Point mutations in a minibinder against a gammaproteobacterial IMPACT family protein

Target, an IMPACT family protein or possibly one domain of it: MEEYSVPAQPCSAELEIKRSRFIAYLQPASDRSQALAALQTVREQHPQARHVCWAYIAGSPTTTVRSMSDDGEPSGTAGRPMLAVLEHSGLGEVIVAVVRYFGGIKLGMGGLQRAYSDAVSLVLADCTVQTRLQLAAAVIRCGFAHEAQVRHLVEQLGGVVEGAQYAAGVTLPVLVPAAEKTVFTRDLASISSGAAICDWQR

Starting binder, 73 residues: MIRRLEDDPDGNAEPEIRTRNGRPVVTIRAPRGSRRGVARRLFALRRQARGRLTERQIEFLERLIRRAPDYFA

The site comprised a target strand, Ser12 to Ile17, the following loop residue Lys18, and a helical face running from Gly111 to Asp126. It combined nonpolar side chains (Leu15, Ile17, Ala115, Leu122) with acidic ones (Glu14, Glu16, Asp118, Asp126). In the starting design, the binder's third strand paired with the target strand, and its second helix lay against the helical face. Every structure and effect on binding described here was computed, and none was measured.

1. In the Tyr71Trp variant, the predicted bond with the target was far weaker than in the running best, the starting design. Tyr71, in the binder's second helix, had rested against target Ile17, Leu107, Arg114 and Ala115. It had hydrogen-bonded to Asp118 and the backbone of Arg114 and Ala115, while its own backbone bonded to Lys18. The variant could not be placed reliably on the target. Tryptophan was probably too bulky for this niche, and it lacked the tyrosine hydroxyl.

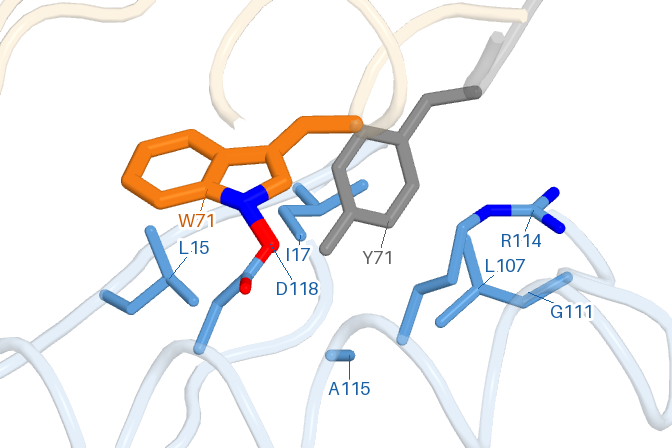
Tyr71Trp, with the old side chain in gray, the new one in orange, and target Leu15, Ile17, Leu107, Gly111, Arg114, Ala115 and Asp118 in blue. In every panel, a dashed line is a polar contact in that particular model; the text counts only contacts that most of the models share.

2. For the Tyr71Val variant, predicted affinity fell steeply relative to the running best, and no dependable complex emerged. Valine kept the position nonpolar, but it was presumably too short to replace the ring and could make no side-chain hydrogen bonds.

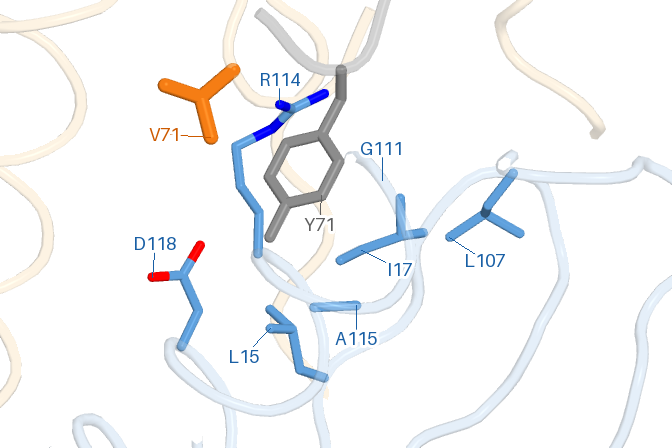
Tyr71Val among target Leu15, Ile17, Leu107, Gly111, Arg114, Ala115 and Asp118.

3. With Arg50Pro in place, modelled binding was about the same as for the running best. Neither residue made a lasting contact with the target from this binder loop, which apparently accepted both the lost charge and proline's restricted backbone. The mutation was not kept.

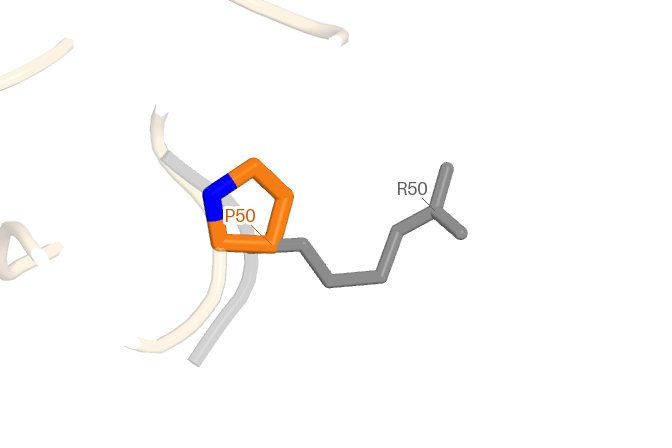
Arg50Pro, with no target residue near enough to be drawn.

4. In the Tyr71Glu variant, the computed interaction was much weaker than in the running best. The binder's position became uncertain. Glutamate would have put a negative charge near target Asp118 and removed the ring from beside Ile17 and Ala115, both plausible penalties.

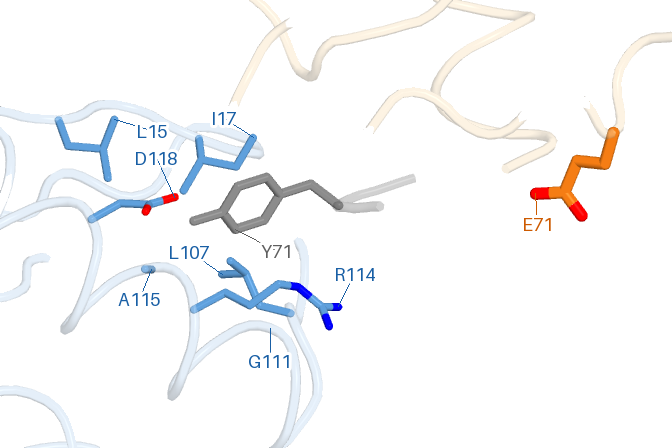
Tyr71Glu laid onto the earlier pose, with target Leu15, Ile17, Leu107, Gly111, Arg114, Ala115 and Asp118.

5. For the Val26Asp variant, expected affinity dropped far below that of the running best. Val26, in the binder's third strand, had paired through its backbone with target Glu14 and Glu16 and leaned on Leu15 and Leu122. No trustworthy arrangement was obtained with aspartate, whose charge and low preference for strands probably suited this leucine-lined position poorly. The starting design remained the running best.

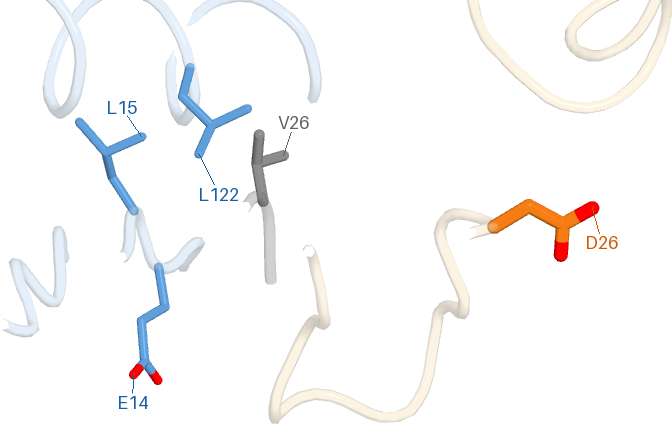
Val26Asp laid onto the earlier pose, with target Glu14, Leu15 and Leu122.

6. With Arg20Glu in place, predicted binding was far stronger than for the running best, and the mutation was carried forward. Arg20, in the binder's second strand, had formed salt bridges with target Glu14 and Glu16 while lying near the like charge of target Arg21. Glu20 made no persistent contact, but the binder shifted: Met1 and Arg3 now formed backbone hydrogen bonds with target Glu14, and Ile2 lay against it. Binder Arg18 lost its salt bridge to Glu16, and binder Arg23 no longer rested on Ser12 and Ala13. The charge reversal may have disfavored the old arrangement beside the target's glutamates, allowing the first strand to pair there instead.

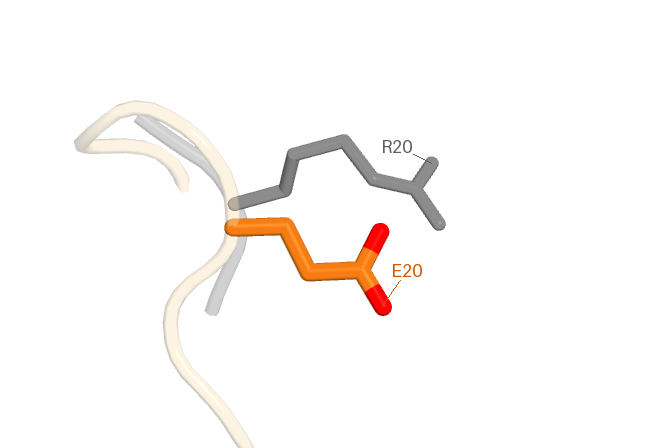
Arg20Glu, with the old binder laid onto the new pose and no target residue near enough to be drawn.

7. In the Leu5His variant, the modelled bond with the target was far weaker than in the running best. Leu5, in the binder's first strand, had paired with the backbone of target Glu16 and touched Ile17, whereas His5 held no stable contact. The binder moved again, its first three residues losing their contacts with Glu14 while Arg23 and Val25 regained those of the starting design. This suggested that leucine helped hold the first strand in place.

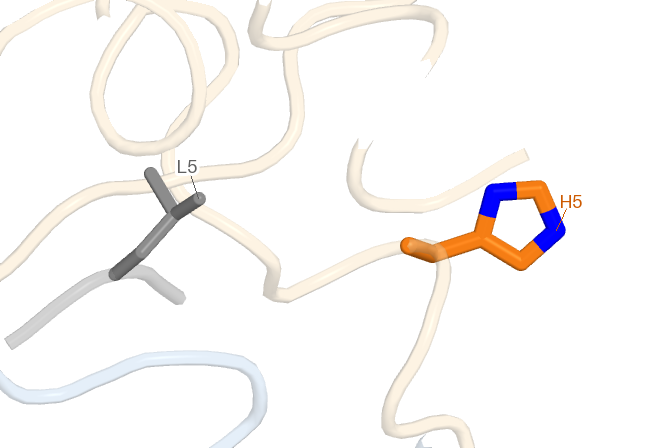
Leu5His, with the old binder laid onto the new pose and no target residue near enough to be drawn.

8. For the Leu5Asn variant, computed affinity fell sharply relative to the running best, and the complex could not be modelled with confidence. Asparagine was close to leucine in size but polar, so the loss of nonpolar contact with target Ile17 was a likely cause. Leu5 was retained.

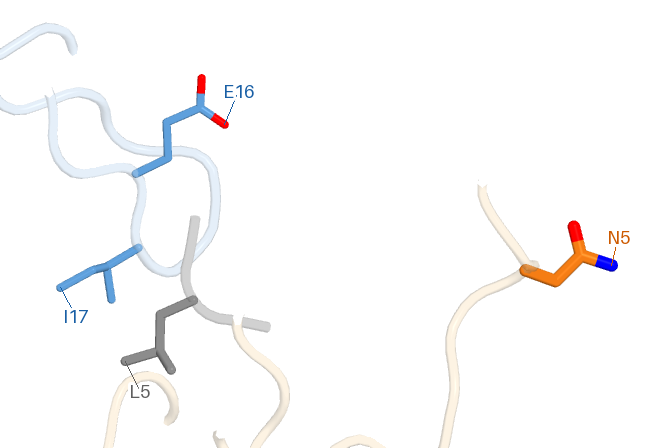
Leu5Asn laid onto the earlier pose, with target Glu16 and Ile17.

9. With Tyr71Ala in place, binding was predicted to be far weaker than for the running best. After the shift in trial 6, Tyr71 had kept its hydrogen bonds and lay against target Ile17, Gly111, Arg114 and Ala115. Trimming it to a methyl group left no reliable placement, implying that the new arrangement also depended on this tyrosine.

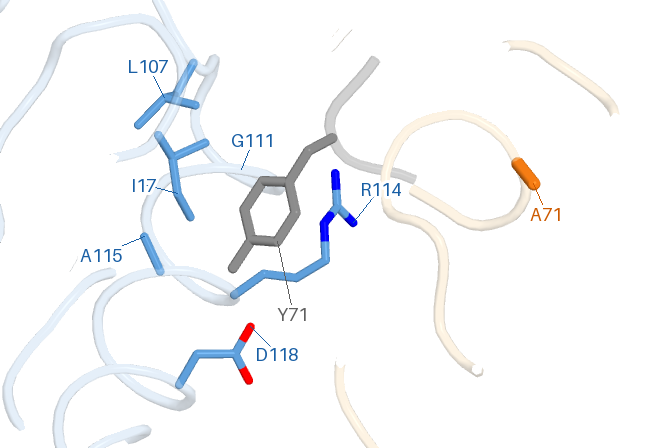
Tyr71Ala laid onto the earlier pose, with target Ile17, Leu107, Gly111, Arg114, Ala115 and Asp118.

10. In the Arg3Val variant, the predicted interaction was stronger than in the running best, and the mutation was kept alongside Arg20Glu. This first-strand position retained its backbone pairing with target Glu14 and Glu16 and its contact with Leu122, but exchanged a salt bridge to Asp126 for packing against Leu15. Binder Met1 gained contact with Leu122 and a backbone hydrogen bond to Asp126, and binder Arg23 bonded to the backbone of Ser12. A β-branched, nonpolar side chain probably suited both the strand and the two leucines, the same pair that Val26 had originally touched.

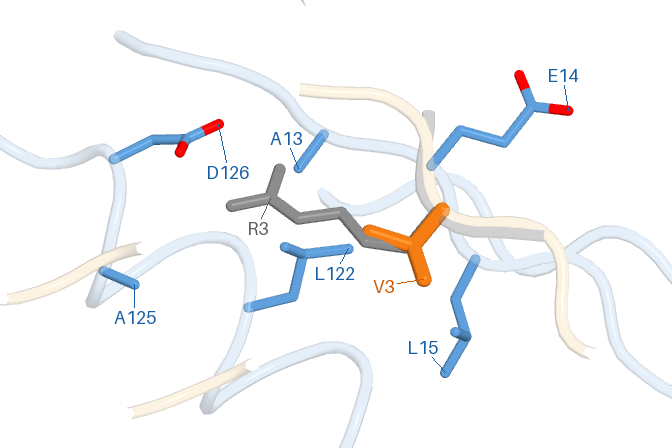
Arg3Val with target Ala13, Glu14, Leu15, Leu122, Ala125 and Asp126.

11. For the Arg4Met variant, expected affinity stayed level with the running best, and Arg4 was retained. Methionine still lay against target Glu16 from the first strand but could not form arginine's salt bridge. That charge pair therefore seemed to add little.

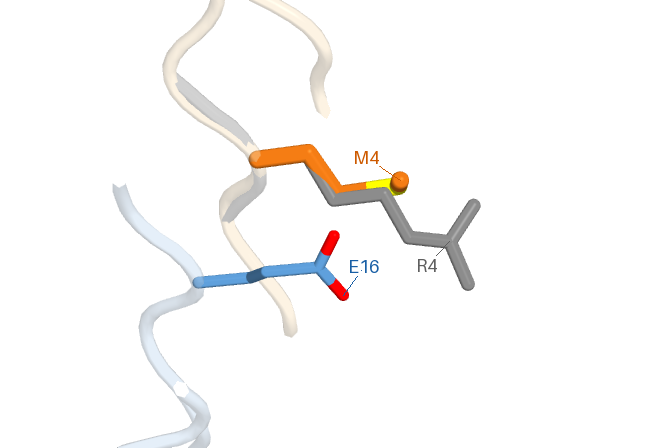
Arg4Met beside target Glu16.

12. With Arg67Asp in place, computed binding was about the same as for the running best. The salt bridge from this second-helix position to target Asp118 disappeared, and aspartate made no regular contact in its place. The bridge appeared dispensable, perhaps because water competed for both charges. The mutation was not adopted.

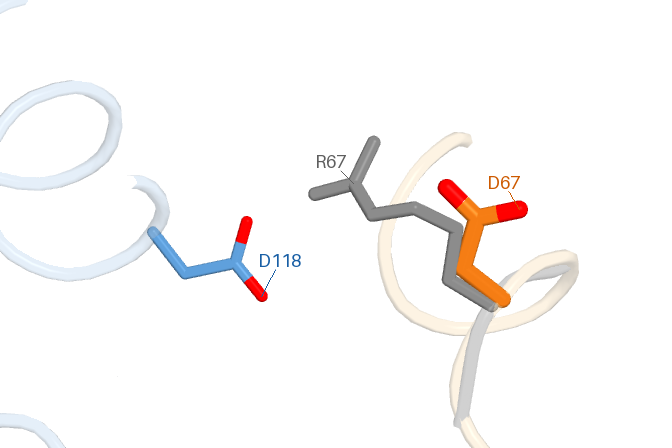
Arg67Asp with target Asp118.

13. In the Phe60Ile variant, the modelled bond was about as strong as in the running best, which stayed unchanged. Phe60, in the second helix, had covered target Asp118, Ser121 and Leu122, while isoleucine touched Ser121, Leu122 and Ala125. Binder Leu5 gained contact with Leu15, and binder Leu64 and Arg67 settled against Asp118. Met1 left target Leu122, and binder Asp70 lost its backbone hydrogen bond to Arg114. The gains and losses may have cancelled.

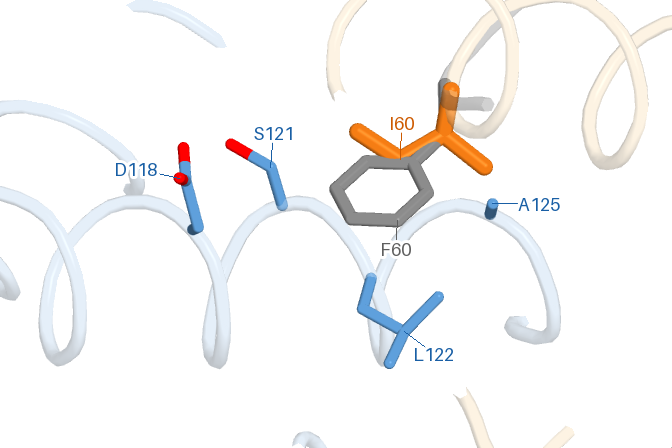
Phe60Ile with target Asp118, Ser121, Leu122 and Ala125.

14. For the Phe60Val variant, predicted affinity remained level with the running best. Valine touched the same target residues as isoleucine. Binder Leu5 and Leu64 again gained their contacts and Met1 again left Leu122, while binder Arg67 approached the like charge of target Arg114. A smaller nonpolar residue thus seemed sufficient, although Phe60 was retained.

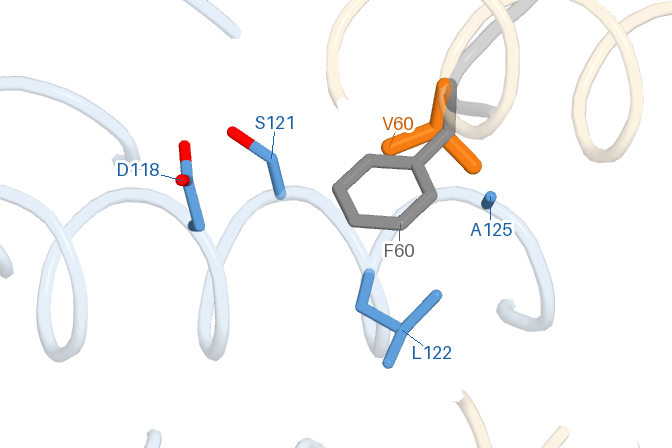
Phe60Val with target Asp118, Ser121, Leu122 and Ala125.

15. With Met1His in place, expected binding was weaker than for the running best. Histidine at the binder's amino terminus kept the backbone hydrogen bonds to target Glu14 and Asp126, and added packing and another hydrogen bond with Asp126, but gave up Leu122. Binder Gln57 gained contact with Ala125, while Arg23 and Asp70 lost their bonds to target Ser12 and Arg114, respectively. The contacts did not fully explain the decline, since Phe60Ile had tolerated the same losses at Leu122 and Arg114. Met1 was retained.

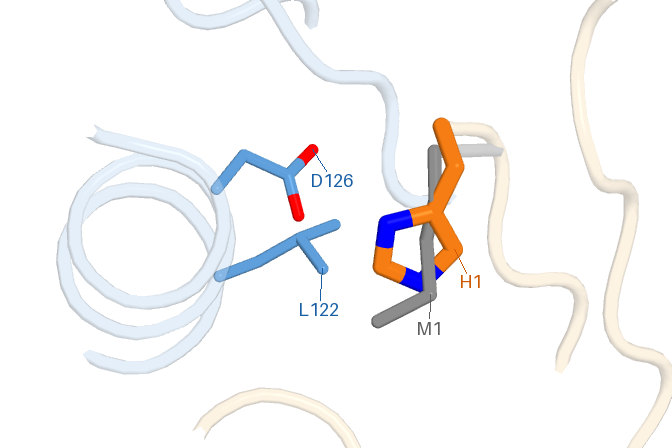
Met1His with target Leu122 and Asp126.

16. In the Arg67Tyr variant, the computed interaction was about as strong as in the running best. Tyrosine lay against target Arg114 instead of pairing with Asp118, and binder Asp70 lost its backbone bond to Arg114. As with aspartate, the position appeared permissive, and the mutation was not kept.

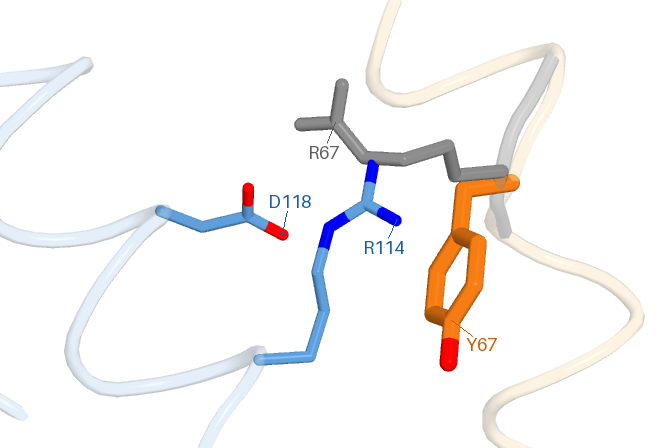
Arg67Tyr with target Arg114 and Asp118.

The best design overall combined Arg20Glu and Arg3Val. Its interface was modelled with confidence, and its predicted binding was far stronger than that of the starting design.

Final binder: MIVRLEDDPDGNAEPEIRTENGRPVVTIRAPRGSRRGVARRLFALRRQARGRLTERQIEFLERLIRRAPDYFA

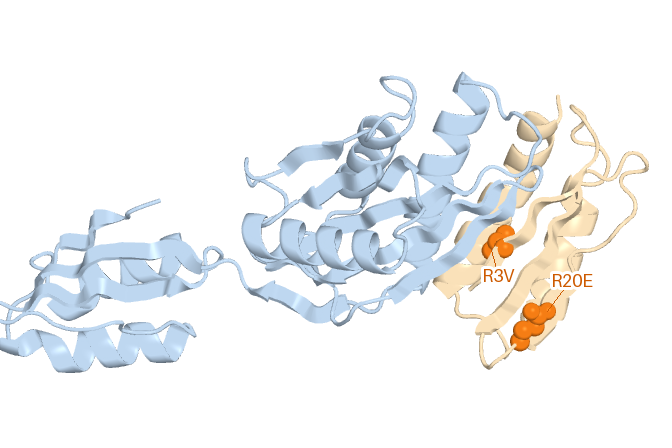
The final complex, with the target in pale blue, the binder in pale orange, and the side chains from Arg3Val and Arg20Glu as orange spheres.

The predictions favored a binder whose first strand paired with the backbone of target Glu14 and Glu16 and presented nonpolar side chains: Val3 to Leu15 and Leu122, and Leu5 to Ile17. Methionine was preferred to histidine at position 1. Glutamate was preferred to arginine at position 20, apparently because it influenced which strand engaged the target. On the second helix, the predictions favored Tyr71, probably for its combination of ring and hydroxyl, while position 60 accepted each nonpolar side chain tried. The salt bridges from binder positions 4 and 67 were dispensable. The changes to avoid, on these predictions, were replacing Tyr71 and putting polar or charged residues where the pairing strand met the target's Leu15, Ile17 and Leu122.